The target was a cupin from Alphaproteobacteria, and the sequence shown may be only one domain of the protein. Cupins are a large superfamily named for their barrel-like fold of β-strands.

Target sequence: MAEQQYAKSGKPLGPIGTTILFENEHIRVWDISLPPKGHQPLHEHHHPYLIVPVSEGTSVMRWEDGHERQLVDVPGEVKYREASGGPHELFNLEDTEFKSILVEIKSAGSPK

The binder was a nanobody, a single antibody domain that usually grips its target through three loops, CDR1 to CDR3. Residues are numbered sequentially along each chain, not by an antibody scheme.

Starting binder sequence: EVQLVESGGGLVQAGGSLRLSCVASGIDSGLNDMAWYRQPPGNERDWVATIEGRHTLYADSVKGRFTVSRDNAKNTLYLQMNSLEPEDTATYYCWDESKDIWGQGTLVTVSS

The two are predicted to dock like this:
Amino acid sequence: MAEQQYAKSGKPLGPIGTTILFENEHIRVWDISLPPKGHQPLHEHHHPYLIVPVSEGTSVMRWEDGHERQLVDVPGEVKYREASGGPHELFNLEDTEFKSILVEIKSAGSPK
Amino acid sequence: EVQLVESGGGLVQAGGSLRLSCVASGIDSGLNDMAWYRQPPGNERDWVATIEGRHTLYADSVKGRFTVSRDNAKNTLYLQMNSLEPEDTATYYCWDESKDIWGQGTLVTVSS
Repeated sequence: MAEQQYAKSGKPLGPIGTTILFENEHIRVWDISLPPKGHQPLHEHHHPYLIVPVSEGTSVMRWEDGHERQLVDVPGEVKYREASGGPHELFNLEDTEFKSILVEIKSAGSPK
Repeated sequence: EVQLVESGGGLVQAGGSLRLSCVASGIDSGLNDMAWYRQPPGNERDWVATIEGRHTLYADSVKGRFTVSRDNAKNTLYLQMNSLEPEDTATYYCWDESKDIWGQGTLVTVSS
């Protein structure tokens, strides 16, 4: 059984993505799929990562302090982020499926 | 090491314009996702605008009046603020979302 993870605030954390597509000692690749108007619960990144949008549309990120910002997703427009941003959640604003690929970048020689 | 410094704030009458600058120093890698936030006196920090790849996004309250832009040669993010109103009074912050780095802020006061 995987152990439940919690933010520093005490709130429960969900997974980084929906399904692990690939993993080795260098990277972990996630599929992130949300239904129309779907929600990815609060999660926290512990590695730098790339986001590769697959679906087109808009979404909203929300952080624990309540601030939000709107995102635009354009297929193939890759984004890079450091892990230090803290826990956040994602809301799909479209009436269509949200789909993105997320690639976590692990340190070399650290297969966990 | 990486620092963001905002400037261009000040006192302006309603209906006026200001241009804010955010200069990044200590950059050793390219970064594309930048945002402006503001914190009105006695209130929470609010998202204002984002430049993300080739896209710009705006909060509804500023759409049509504010324009975010970036000069990569100068490592500078700009916020052009037109048709200013007293409710735009706030300390304005730039944020490098990829590196999760905030500037110290620049105060904008809009008088009636």

The effect of every substitution was inferred from how a structure prediction model scored the interface; structures and outcomes alike were computed, and nothing was measured.

The site on the target was a patch of strands with loops at its edge. Three basic residues, R69, K79 and R81, gave it positive charge. W63 and H67 offered aromatic surface, V72 and V74 a small greasy area, and E77 and E82 some negative charge. In the starting design, binder residues E52, E97 and D33 formed salt bridges within the basic cluster, R54 paired with E77, W95 lay against W63, and L57 covered L71 and V72. Each mutant below was built on the running best, which at first was this starting design.

The first mutant carried two CDR3 substitutions, E97D and S98N. E97 formed salt bridges with the target's R69 and R81, while the side chain of S98 hydrogen-bonded to the backbone of Y80 and its backbone paired with that of E82. The mutant was predicted to bind worse, so the starting design stayed the running best. D97 kept both salt bridges but lost contact with R81's side chain, and N98 kept the bond to Y80 but not the pairing with E82. The shorter acid may have reached the arginines less well, though the two changes cannot be separated.

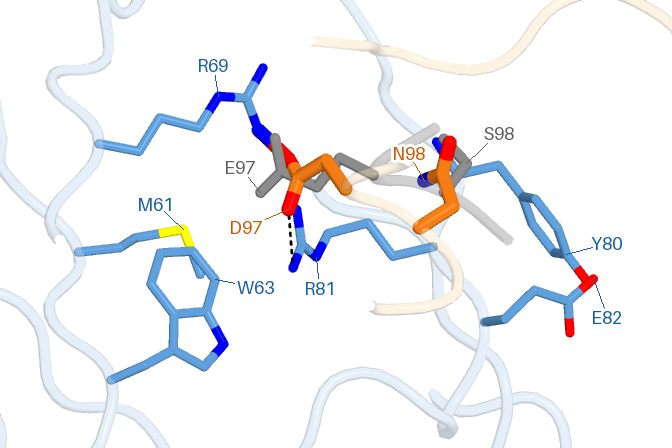
Close-up of E97D and S98N near target residues M61, W63, R69, Y80, R81 and E82, with the old side chains gray, the new ones orange and the target blue. Here and below, any dashes link polar atoms that lie close in one sampled model; the text goes by what most predictions agree on, which may be fewer bonds.

Next came H55G in CDR2. H55 rested against the target's V74 and hydrogen-bonded to E77. This substitution was expected to hurt binding, and the running best did not change. The model gave no reliable placement for the mutant, so there are no new contacts to read. Glycine has no side chain with which to replace what histidine did, which is a likely part of the loss.

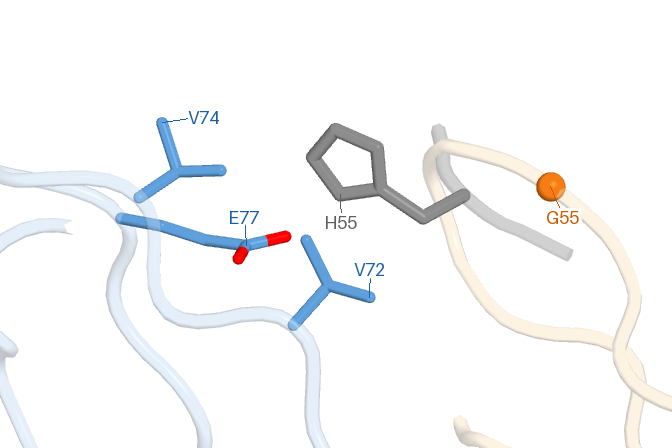
Close-up of H55G near target residues V72, V74 and E77.

Positions 97 and 98 were then changed together again, this time as E97V and S98F. The old residues were the same: the glutamate bridging R69 and R81, and the serine bonded to the backbones of Y80 and E82. Binding was predicted to be far weaker, and the mutant was set aside. No dependable pose emerged. Valine cannot pair with the two arginines, which probably mattered, but the share due to phenylalanine is unknown.

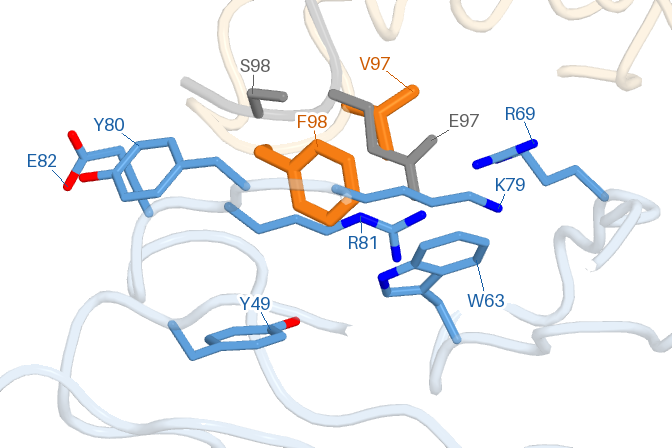
Close-up of E97V and S98F, laid onto the earlier design's pose, near target residues Y49, W63, R69, K79, Y80, R81 and E82.

The following mutant combined G53N in CDR2 with S98D in CDR3. G53 had no steady contact with the target, and S98 made the backbone-centred bonds already described. Here the prediction was for better binding, and the mutant became the running best. N53 still touched nothing steadily. D98 formed a salt bridge with R81, its side chain hydrogen-bonded to the backbone of E82, and its own backbone bonded to S84. A negative charge beside R81 is a plausible reason for the gain, but this pair alone does not show which substitution earned it.

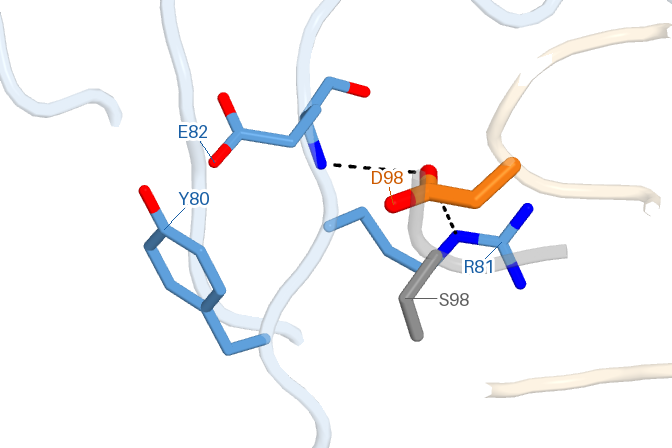
Close-up of S98D near target residues Y80, R81 and E82.

L57V trimmed a CDR2 side chain that lay against the target's V72. The mutant was predicted to bind better and was carried forward as the running best. V57 kept the contact with V72, and the only recorded loss was H55's contact with E77's side chain, though their hydrogen bond remained. The contacts do not explain the improvement; a smaller greasy side chain may simply have fitted more comfortably.

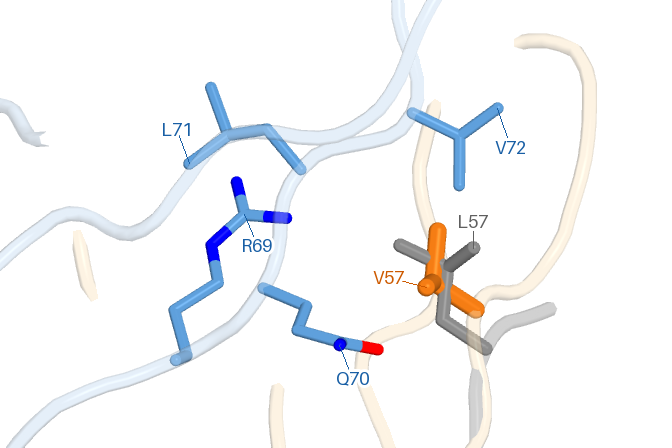
Close-up of L57V near target residues R69, Q70, L71 and V72.

A further double mutant paired L31Y in CDR1 with Y58M in CDR2. L31 only grazed the target's Y80, and Y58 made no steady contact. Predicted binding was essentially unchanged, so the running best was kept. Neither new residue made a steady contact, which fits positions that contributed little to the interface.

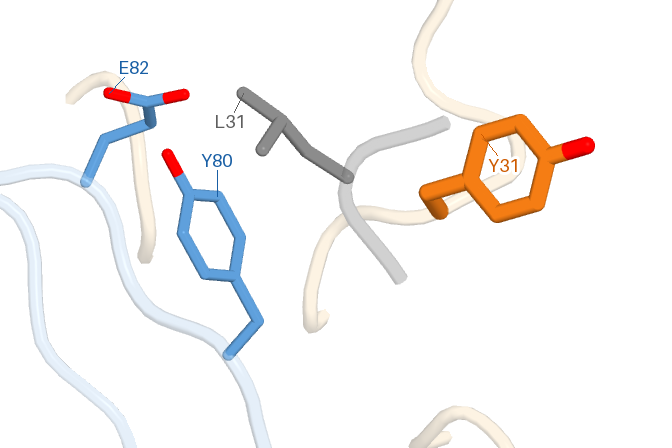
Close-up of L31Y near target residues Y80 and E82.

T50H was tried in CDR2, where T50 sat against the target's R69. The substitution was predicted to weaken binding and was not kept. H50 still touched R69 and even gained a hydrogen bond to it, while D33 lost its salt bridge with the same arginine. A new bond is therefore no guarantee of improvement; the larger ring may have disturbed its neighbours.

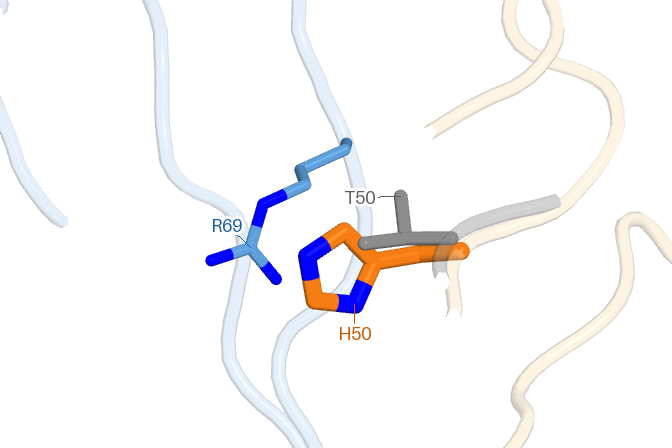
Close-up of T50H near target residue R69.

W95Y replaced one aromatic residue with another in CDR3. W95 lay against the target's W63 and H67. The mutant was expected to bind far worse, and the running best stood. Y95 had no steady contact with the target, and Y37 lost its hydrogen bond to the backbone of E68. Tyrosine is smaller than tryptophan and probably could not cover the same aromatic surface.

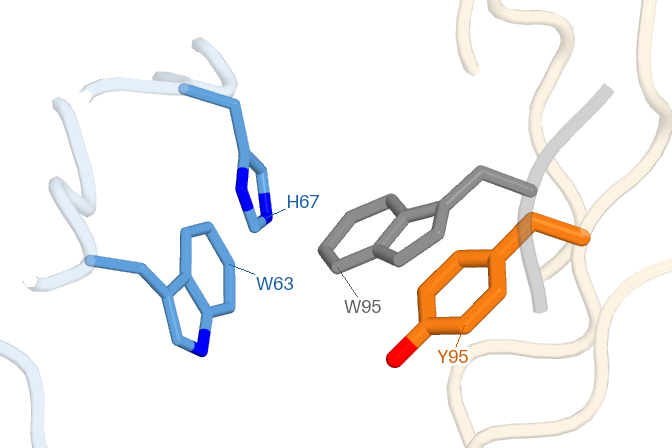
Close-up of W95Y near target residues W63 and H67.

Two CDR2 substitutions followed together, E52L and V57I. E52 held salt bridges with the target's R69 and K79, and V57 covered V72. The pair was predicted to hurt binding severely and was dropped. The model settled on no trustworthy pose. Leucine cannot pair with basic residues, a likely contributor, but the effect of isoleucine cannot be told apart from it.

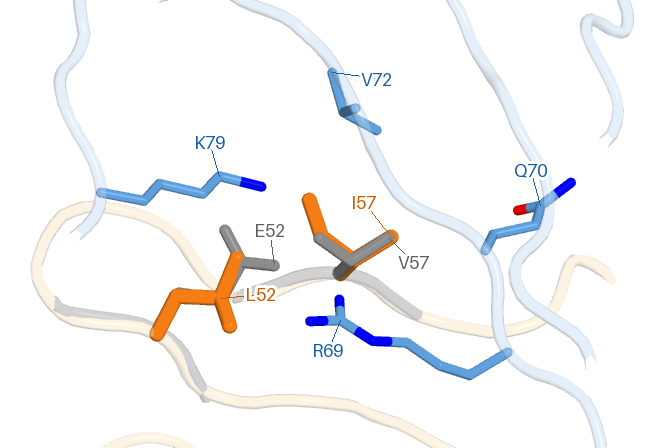
Close-up of E52L and V57I, laid onto the earlier design's pose, near target residues R69, Q70, V72 and K79.

Position 55 came up again as H55R. In the running best, H55 hydrogen-bonded to the target's E77. The new mutant was predicted to bind better than its parent and took over as the running best. R55 formed a salt bridge with E77. Arginine's full positive charge is a natural partner for a glutamate, and this probably accounts for the gain.

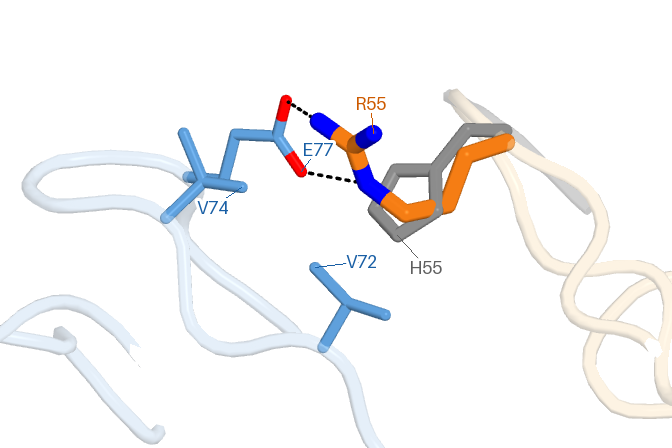
Close-up of H55R near target residues V72, V74 and E77.

T50Y put a much larger side chain where T50 touched R69. Predicted binding fell sharply, and the running best was retained. Y50 still met R69, and its side chain gained a hydrogen bond to the backbone of E68. Meanwhile W47 lost its contacts with R69 and Q70, and V57 its contact with V72. The added bulk probably pushed these neighbours aside.

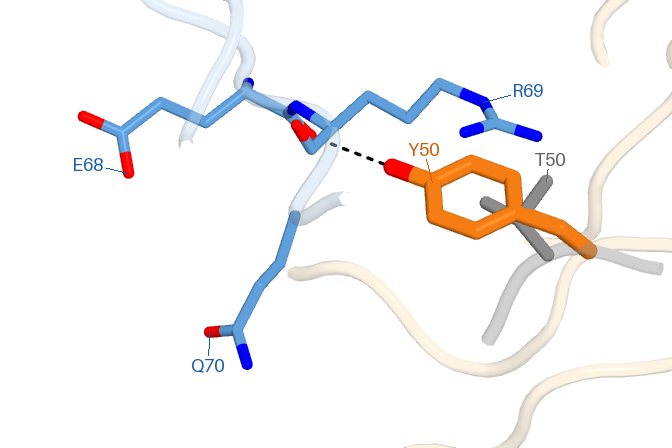
Close-up of T50Y near target residues E68, R69 and Q70.

D98S changed position 98 alone. D98 touched the target's R81 and E82, its side chain bonded to the backbone of E82, and its backbone bonded to S84 and G85. The mutant was predicted to bind worse, leaving the running best in place. S98 kept the backbone bonds and the contact with E82, but lost the contact with R81 and the side-chain bond. Losing the negative charge near R81 is the likely cause, which supports a real contribution from aspartate here.

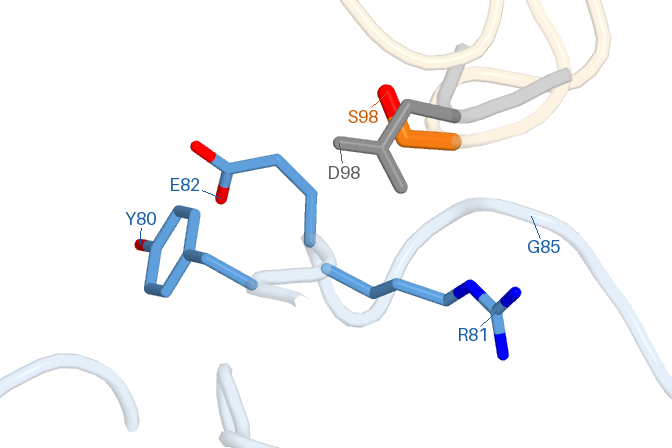
Close-up of D98S near target residues Y80, R81, E82 and G85.

D100R reversed a charge in CDR3, where D100 rested against the target's G85. This was predicted to weaken binding greatly, and it was not adopted. R100 reached W63 and formed a salt bridge with D65, but the whole pose shifted: Y37 and W47 lost contacts, and R55 ended up near K79, a like charge. The new salt bridge apparently did not repay that disruption.

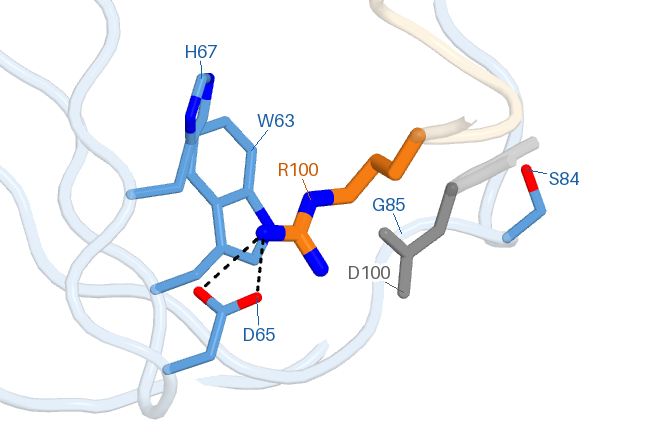
Close-up of D100R near target residues W63, D65, H67, S84 and G85.

T50V and E52Y were then made together. T50 touched R69, and E52 formed salt bridges with R69 and K79. The mutant was expected to bind far worse, so the running best remained. It had no pose firm enough to interpret. Tyrosine lacks the charge that E52 offered the basic cluster, a probable factor, but valine's part is unresolved.

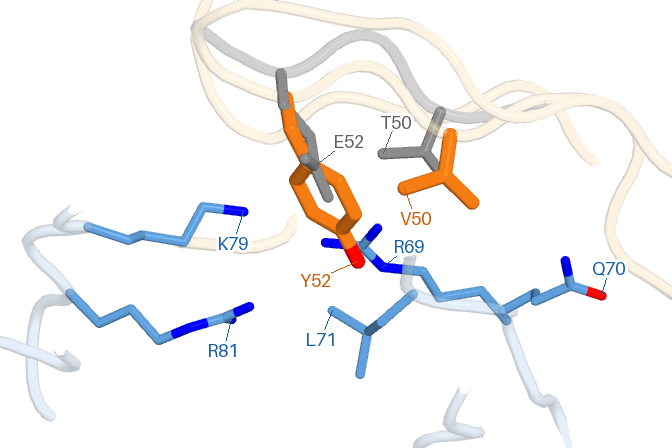
Close-up of T50V and E52Y, laid onto the earlier design's pose, near target residues R69, Q70, L71, K79 and R81.

In CDR1, D33G removed an acid that made only marginal contact with the target's R69. Even so, binding was predicted to be worse, and the substitution was not carried forward. G33 lay just within reach of R81, while E52 gained a salt bridge with R81. The contacts do not account for the loss; one possibility is that D33's negative charge helped near the basic cluster without a close contact.

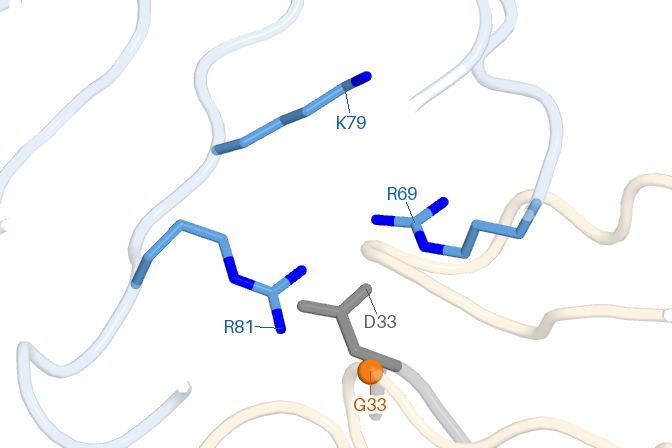
Close-up of D33G near target residues R69, K79 and R81.

W95V and K99L altered CDR3 at two places. W95 covered W63 and H67, and K99 only grazed S84. The pair was predicted to bind far worse, and the running best was unchanged. V95 made no steady contact, while L99 gained one with E82. Valine is far smaller than tryptophan and has no aromatic ring, which probably dominated, in line with W95Y, though K99L was not tested alone.

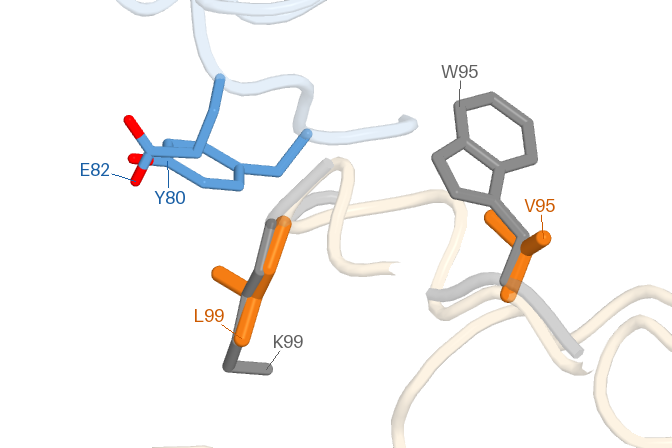
Close-up of W95V and K99L, with the old binder laid onto the new pose, near target residues Y80 and E82.

E97M tested position 97 alone. E97 touched W63 and R81 and formed salt bridges with R69 and R81. The substitution was predicted to damage binding badly, and it was rejected. The model offered no reliable pose. Methionine is similar in length to glutamate but uncharged, so the missing charge is the likeliest explanation.

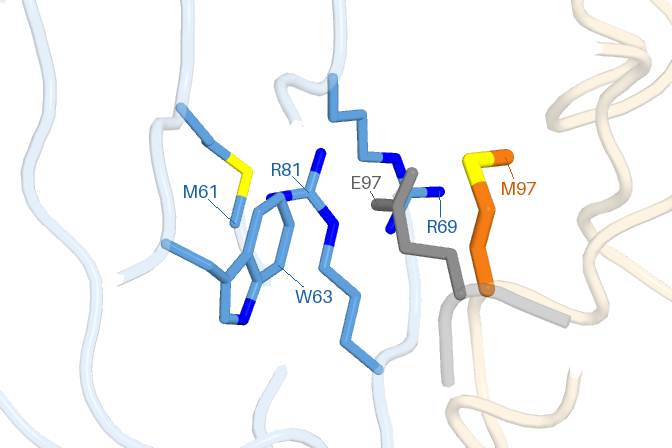
Close-up of E97M near target residues M61, W63, R69 and R81.

V57Y enlarged the side chain resting on V72. The mutant was expected to bind far worse, and the running best was kept. Y57 still touched V72, so the listed contacts do not explain the drop. Tyrosine's size is the simplest suspect, since the smaller valine had fared better than leucine.

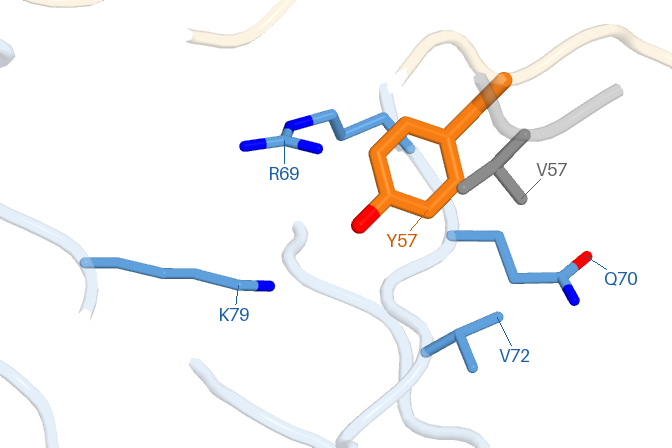
Close-up of V57Y near target residues R69, Q70, V72 and K79.

R54W and D98R were made together. R54 lay against the target's E77, and D98 made its contacts with R81, E82, S84 and G85. Predicted binding was far weaker, and the running best held. W54 still touched E77, but R98 kept only a contact with E82, and E97 lost its salt bridge with R81. Placing a positive charge near R81 was probably unfavourable, though R54W may also have contributed.

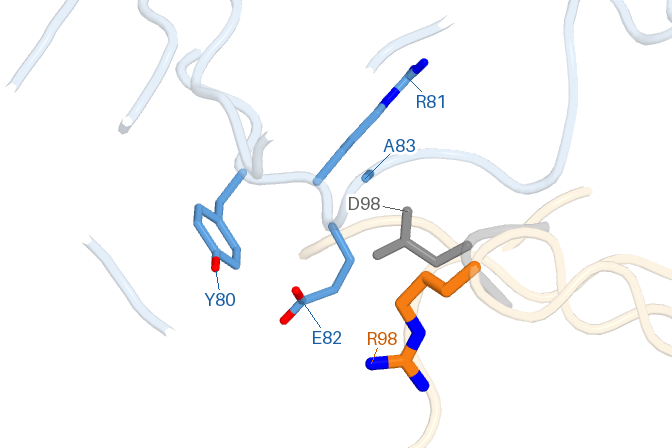
Close-up of D98R near target residues Y80, R81, E82 and A83.

The overall best was therefore the H55R mutant, which differed from the starting design by G53N, H55R, L57V and S98D. It was predicted to bind far better than the start.

Best binder sequence: EVQLVESGGGLVQAGGSLRLSCVASGIDSGLNDMAWYRQPPGNERDWVATIENRRTVYADSVKGRFTVSRDNAKNTLYLQMNSLEPEDTATYYCWDEDKDIWGQGTLVTVSS

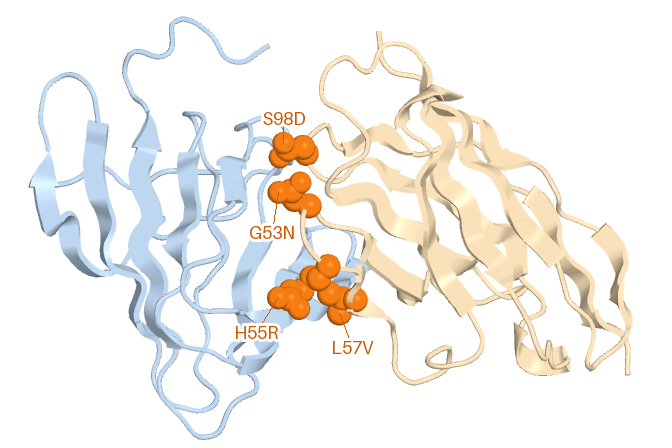
The whole complex, with the target pale blue, the binder pale orange and the side chains that differ from the start shown as orange spheres.

What this target seems to want, as far as the predictions go, is first of all acid facing its basic cluster. They favor glutamate at 97, where methionine alone was far worse, and aspartate at 98, where serine alone was worse. Aspartate at 33 is also favored over glycine, although its contact was slight. Glutamate at 52 looks important through its salt bridges with R69 and K79, but it was replaced only alongside other changes. At 100, aspartate is preferred to arginine, whose reversed charge came with a shifted pose.

At the other edge, E77 calls for positive charge: arginine at 55 was favored over histidine, and histidine over glycine. R54 also touches E77, but its one replacement was not isolated. W63 and H67 want the broad aromatic face of tryptophan at 95, since even tyrosine was far worse. V72 favors a small greasy residue at 57, with valine ahead of leucine and tyrosine far behind; isoleucine remains unresolved. Position 50 favors compact threonine over histidine or tyrosine, with valine untested on its own. Y37, W47 and W102 also touch the target but were never changed, and the value of N53, which makes no steady contact, is unknown.

The predictions therefore advise against stripping acids from the basic cluster, crowding positions 50 and 57, or shrinking W95. They also advise against counting a new bond as a gain when neighbouring contacts are lost.